# A nanobody against the strand face of a DUF6894 protein

The nanobody covers a patch of β-strands and a connecting loop on a DUF6894 domain-containing protein from an unclassified Mesorhizobium. This surface mixes nonpolar side chains with acidic residues and arginines. All structures and effects described here come from computation, not from experiment.

Target sequence: MARFFFDLTENGNVTEDNEGSELPDTETATDEAVKALTEIARETLPHDGNECELAFIIRDEERPIAEAVIRFELRPL

Starting nanobody: QVQLQESGGGLVQPGGSLRLSCAASGFILRLHLMSWVRQAPGEGREWVSSIVGETGLQYYADSVKGRFTIARDNVKNTLYLLMDSLKSDDTAVYYCARQGNGGEFDSWGQGTQVTVSS

Predicted complex (target, then binder):
């Protein structure tokens, strides 16, 4: 078990996770970040116009260890 | 072949400045989480700073916040560490490192020595 932190960025605006979560390992932490990011995207992207960038920066207690990113672009035909 | 080559170290007085460079080859630097890590004599390795891949967000250890700046030049495929207001405690070998998928460092340079002494 280790403590991981998930900082959310929305088009460059950062919301820091100051609470953290106890998870077994880095792989679990990255999986949880991707799952959460897809749920945020479902709520956010239909209302945010033609493009959006969402990301989680995953940190342990010392440093950043991973990044998950979703980029969305709606292109008229 | 992945290679990292640090340069720019040297002897400086307290309060001085240095710019370290890390030339990367064999991979696209911007697609990876890149870090500077230092090791003082007789000490373990200490994480200093990271720049996150696509987002470009920058993170710093508390001991260097406000004094050090991590940067990259994606055209030159080169990572930088701009060090200002150097202190004797900053004396160390500085390594450029690439982070792997598990969060561990999977590639290292040979290091460059920084010595802060009057």
């Amino acid at each position: 078990m280790a403590r991981f932190f998930f900082d959310l960025t929305e088009n460059g605006n950062v919301t820091e996770d100051n609470e953290g979560s106890e998870l077994p390992d880095t792989e679990t932490a990255t999986d949880e970040a991707v799952k959460a990011l897809t749920e945020i995207a479902r709520e956010t992207l239909p209302h945010d116009g033609n493009e959006c960038e969402l990301a989680f920066i995953i940190r342990d207690e010392e440093r950043p260890i991973a990044e998950a990113v979703i980029r969305f672009e709606l292109r008229p035909l | 072949q992945v290679q990292l080559q640090e340069s720019g170290g040297g002897l400086v007085q307290p309060g001085g400045s240095l710019r370290l460079s890390c030339a990367a080859s064999g991979f696209i630097l911007r697609l990876h989480l890149m870090s500077w890590v230092r090791q003082a004599p007789g000490e373990g390795r200490e994480w200093v700073s990271s720049i996150v891949g696509e987002t470009g967000l920058q993170y710093y250890a508390d001991s260097v916040k406000g004094r050090f700046t991590i940067a990259r030049d994606n055209v030159k495929n080169t990572l930088y560490l701009l060090m200002d207001s150097l202190k004797s405690d900053d004396t160390a070998v500085y390594y450029c490192a690439r982070q792997g998928n598990g969060g561990e460092f999977d590639s290292w340079g040979q290091g460059t020595q920084v010595t802060v002494s009057s």

Numbering is sequential along each chain and follows no antibody scheme. Every mutation is in the nanobody, and each variant is compared with the current lead, the best design so far.

## The target's strands and connecting loop

E54R, in CDR2, ranks lower than the starting design. The nanobody's Glu54 forms a salt bridge with target Arg71 and a backbone hydrogen bond to target Glu67. With arginine here, the model finds no reliable binding arrangement, plausibly because a positive charge now faces another positive charge.

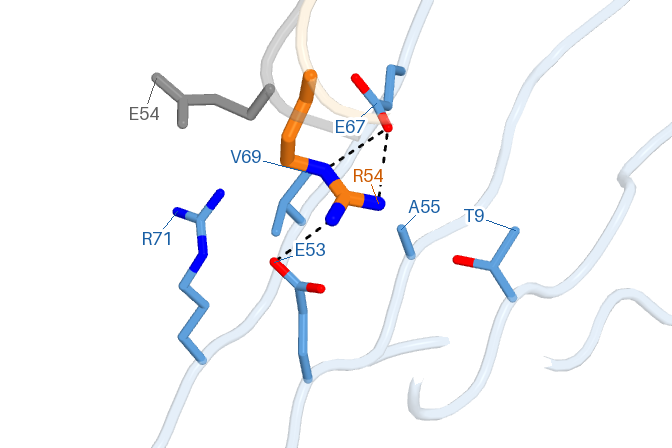
E54R is shown near target Glu67, Val69 and Arg71, with the old side chain gray, the new one orange and target residues blue. Throughout, dashed lines are the polar contacts of just the one model drawn; the text goes by what most predictions agree on, which may be fewer bonds.

The CDR1 mutation L33I comes out ahead in the prediction and becomes the current lead. Leu33 rests against target Pro64 and Ile65, and isoleucine keeps both while adding Ala66. Nearby, the nanobody's Val52 gains contact with target Pro64 as its Trp47 loses it, among other shifts. The side chain is equally large and nonpolar, so its different branching probably fits this surface better.

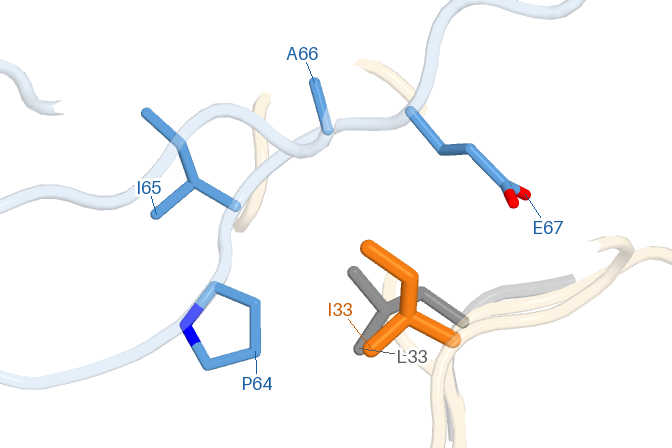
L33I beside target Pro64, Ile65, Ala66 and Glu67.

Y59D, in CDR2, is predicted to be very damaging. The nanobody's Tyr59 hydrogen-bonds to target Asp7 and lies against Ile57, Arg59 and Pro64, whereas the aspartate variant cannot be placed with confidence. Losing the broad ring and bringing a negative charge toward target Asp7 may both contribute.

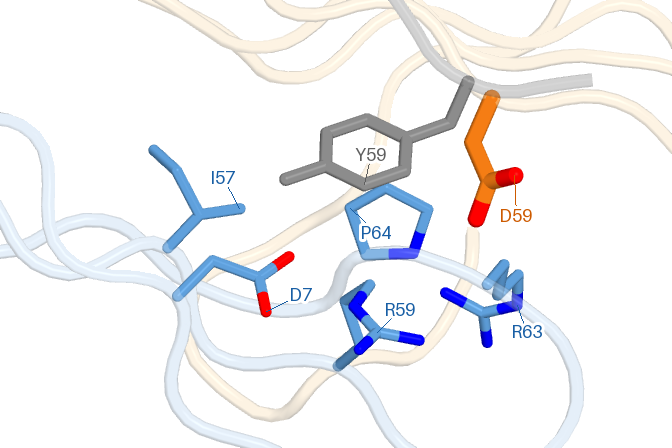
Y59D with target Asp7, Ile57, Arg59 and Pro64.

With F105K, in CDR3, the design ranks far worse. The nanobody's Phe105 lies against target Arg63, and aromatic rings are good partners for arginine. Lysine offers a like charge instead, which may be why no dependable complex is predicted.

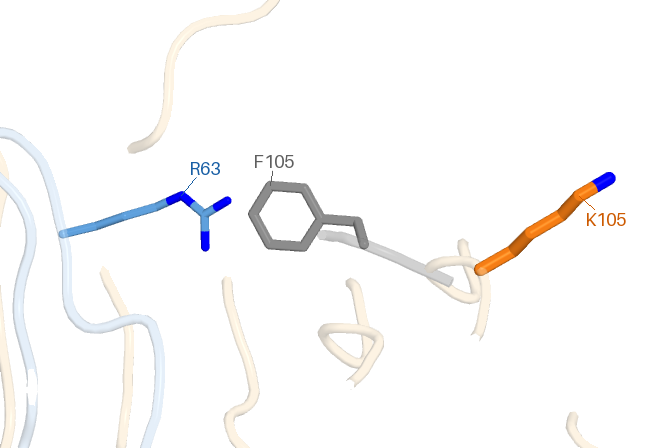
F105K near target Arg63, with the variant superimposed on the earlier design's pose.

## The tip of CDR2

G53P ranks far higher and joins L33I in the current lead. The nanobody's Gly53 only grazes target Glu67, while proline settles against it, and framework Trp47 regains contact with target Pro64. Glycine allows many backbone conformations and proline few, so the ring may hold CDR2 in a suitable shape as well as adding surface.

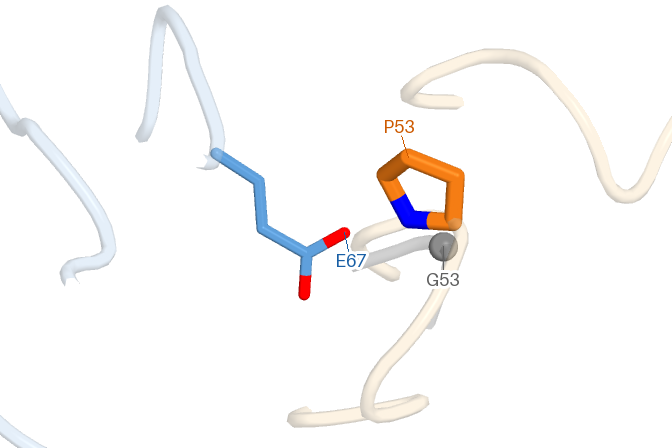
G53P next to target Glu67.

The E54V variant is less likely to bind, by the model. Valine keeps the backbone hydrogen bond to target Glu67 and the contact with Val69, but gives up the salt bridge and packing with Arg71. Taken with E54R, this suggests that the negative charge matters and that nonpolar contact does not replace it.

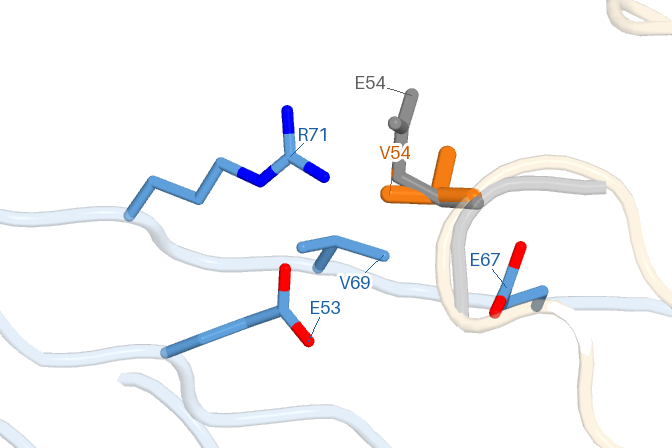
E54V among target Glu53, Glu67, Val69 and Arg71.

## CDR3 and CDR1

Q99V, in CDR3, is predicted to be tolerated, ranking about level with the current lead, which stays unchanged. The nanobody's Gln99 hydrogen-bonds to target Arg63 and the backbone of Pro64. Valine has no polar group for these bonds and leans on target Ile65 instead, apparently an even trade.

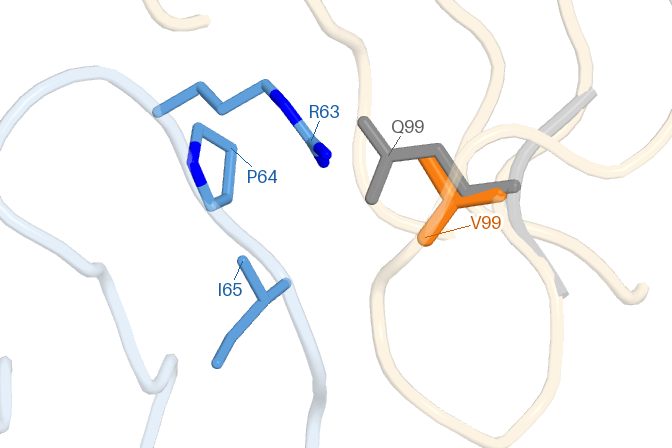
Q99V with target Arg63, Pro64 and Ile65.

L29V, in CDR1, leaves the ranking essentially where it is and is not carried forward. Neither side chain touches the target consistently, which fits the neutral result. The nanobody's Trp47 loses its contact with target Pro64 at no evident cost.

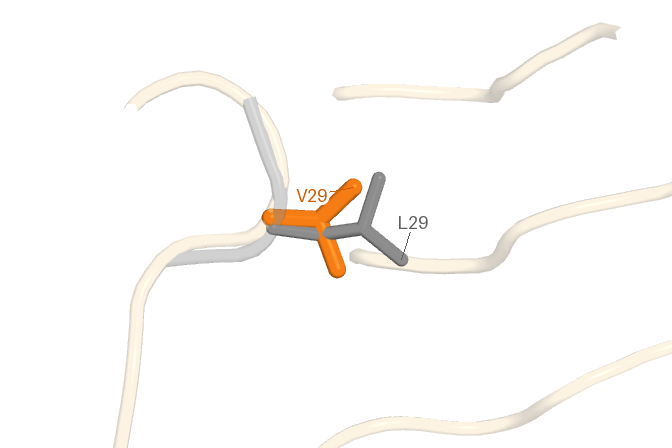
L29V, with no target residue near enough to be drawn.

F105L comes out behind in the prediction. Leucine still touches target Arg63, and the nanobody's Gln99 gains contacts with target Ile65 while its Trp47 parts from target Pro64. Since both lysine and leucine fall short of phenylalanine, the arginine seems to favor a flat aromatic face over a merely nonpolar neighbor.

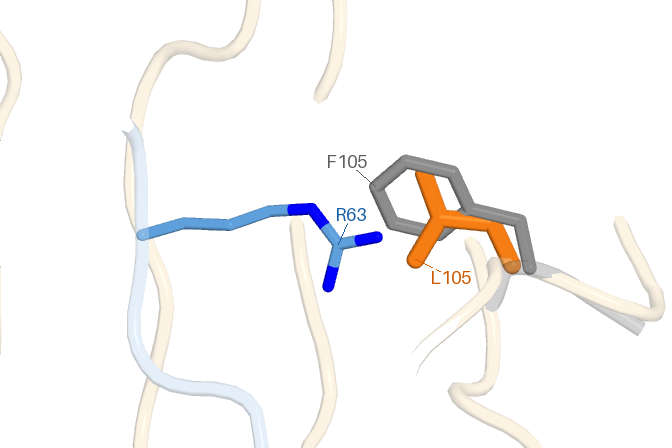
F105L beside target Arg63.

## The rim and center of the patch

The CDR2 mutation T55Y ranks far lower. The nanobody's Thr55 sits against target Glu67 and hydrogen-bonds to it through both backbone and side chain. Tyrosine reaches instead to target Asn11, Gly12 and Glu53, bonding to Glu53 and the Gly12 backbone. The nanobody's Glu54 also ends up near the like charge of target Glu67, and its Ile33 loses target Ile65. The new contacts apparently cannot repay the lost hold on Glu67.

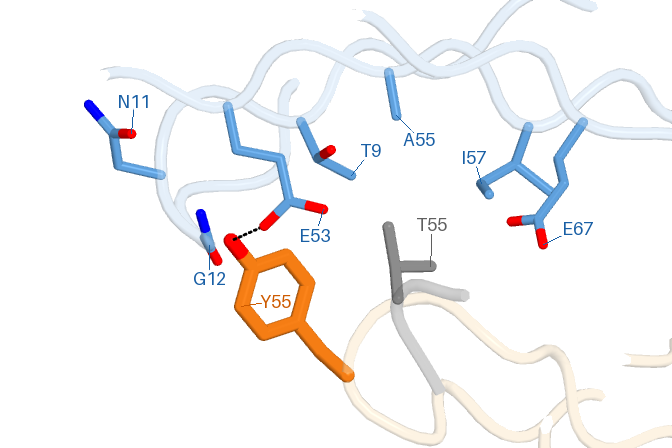
T55Y with target Asn11, Gly12, Glu53 and Glu67.

G103F, in CDR3, is predicted to be damaging. The backbone hydrogen bond to target Arg63 survives, and the ring adds contacts with target Thr26, Glu27 and Thr30. Meanwhile, the nanobody's Gln99 moves its hydrogen bond from the backbone of target Pro64 to that of Ile65. These contacts do not clearly explain the decline, though the loop may need glycine's flexibility.

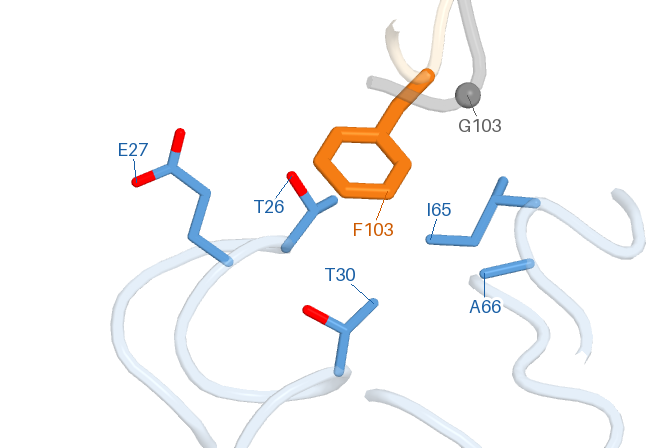
G103F near target Thr26, Glu27, Thr30 and Ile65.

By the model, V52K makes the nanobody much less likely to bind. Its Val52, in CDR2, nestles among target Ile57, Pro64 and Glu67, and the lysine variant has no convincing placement. Even with a glutamate nearby, this spot is probably too tight and nonpolar for a long, charged side chain.

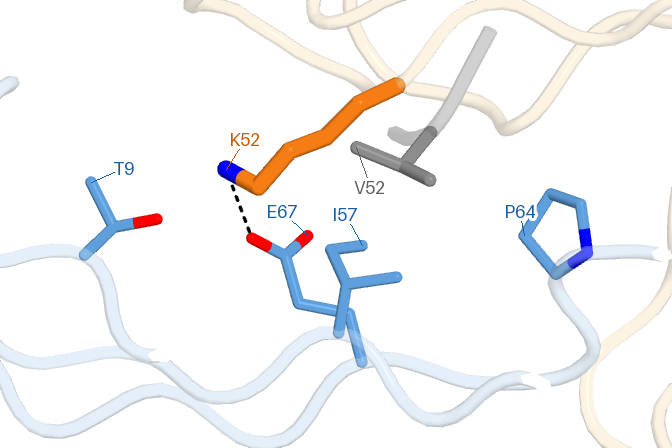
V52K among target Thr9, Ile57, Pro64 and Glu67.

I28A, in CDR1, is predicted to be advantageous, and the current lead now carries it along with L33I and G53P. Neither isoleucine nor alanine makes lasting contact with the target, so the contacts offer no explanation. An indirect effect on the loop's shape is possible.

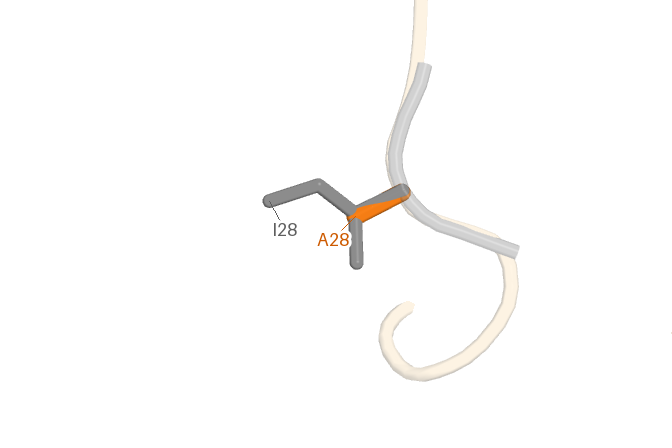
I28A, with no target residue close enough to appear.

## CDR2 along the target's Glu67

T55Y, now made on the lead containing Ala28, ranks worse. Tyrosine again exchanges threonine's bonds to target Glu67 for contacts with Asn11, Gly12 and Glu53, and the nanobody's Val52 again loses target Glu67. The nanobody's Glu54 gains a hydrogen bond to target Thr9 but leaves Val69. A loss in both backgrounds supports the idea that the small hydroxyl side chain suits this site.

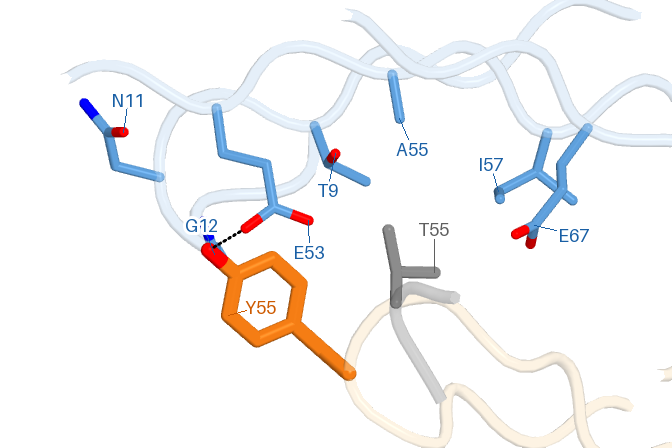
T55Y in the Ala28 background, with target Thr9, Asn11, Gly12, Glu53 and Glu67.

P53N falls far behind in the prediction. Asparagine touches target Glu67 as proline does, and a close approach of like charges between the nanobody's Glu54 and target Glu53 even disappears. Contacts therefore do not account for the drop. Proline's advantage over both glycine and asparagine points to backbone restraint as the likelier cause.

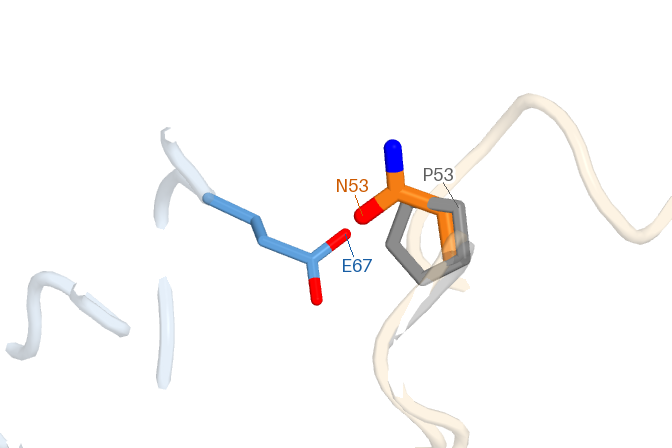
P53N next to target Glu67.

V52T ranks about the same as the current lead, which keeps valine. Threonine retains contact with target Ile57 but not with Pro64 or Glu67. It resembles valine in size and branching, so the contrast with lysine suggests that a compact, uncharged side chain matters more here than a strictly nonpolar one.

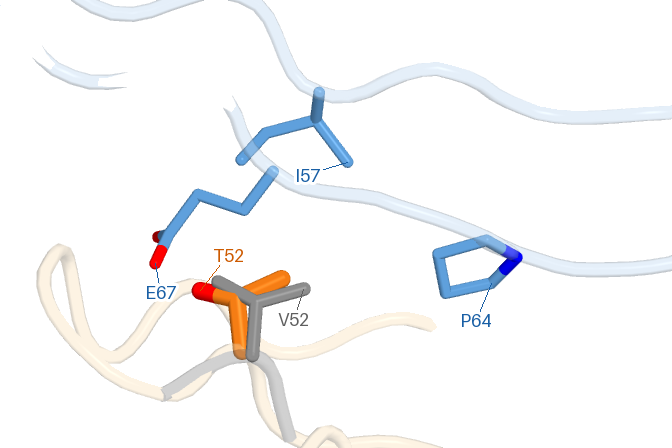
V52T with target Ile57, Pro64 and Glu67.

## The interface as a whole

The best design combines I28A, L33I and G53P. It ranks far higher than the starting nanobody, and its interface is predicted with confidence.

Final nanobody: QVQLQESGGGLVQPGGSLRLSCAASGFALRLHIMSWVRQAPGEGREWVSSIVPETGLQYYADSVKGRFTIARDNVKNTLYLLMDSLKSDDTAVYYCARQGNGGEFDSWGQGTQVTVSS

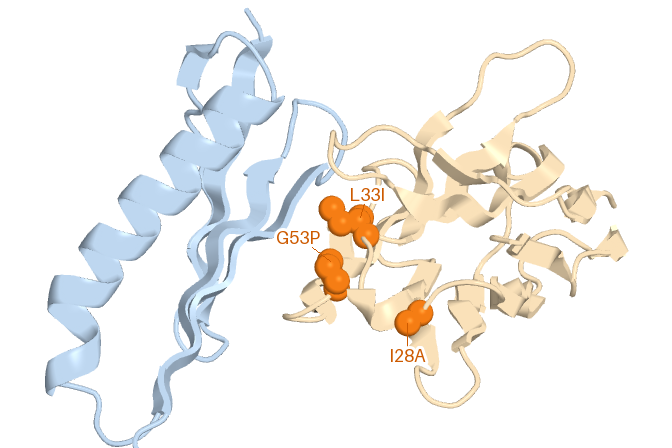
The final complex, with the target pale blue, the nanobody pale orange and the side chains that differ from the start as orange spheres.

The predictions favor a binder whose CDR2 fits closely against the target's strands. That means a compact valine or threonine at 52, proline at 53, glutamate at 54 to pair with target Arg71, and threonine at 55 to hydrogen-bond with target Glu67. Tyrosine at 59 supplies a ring for target Ile57 and Pro64 and a hydroxyl for Asp7.

Around the target's loop, the model prefers isoleucine at binder position 33, glycine at 103 and an aromatic phenylalanine at 105 against target Arg63. Binder position 99 accepts glutamine or valine. Away from the contact surface, 29 tolerates valine and 28 does better as alanine, for unclear reasons.

The predictions argue against positive charges at binder positions 52, 54 and 105, aspartate at 59, and bulky rings at 55 or 103. Reaching additional target surface from those last two positions brings no predicted benefit, while the largest gain comes from a proline that probably steadies a loop already in place.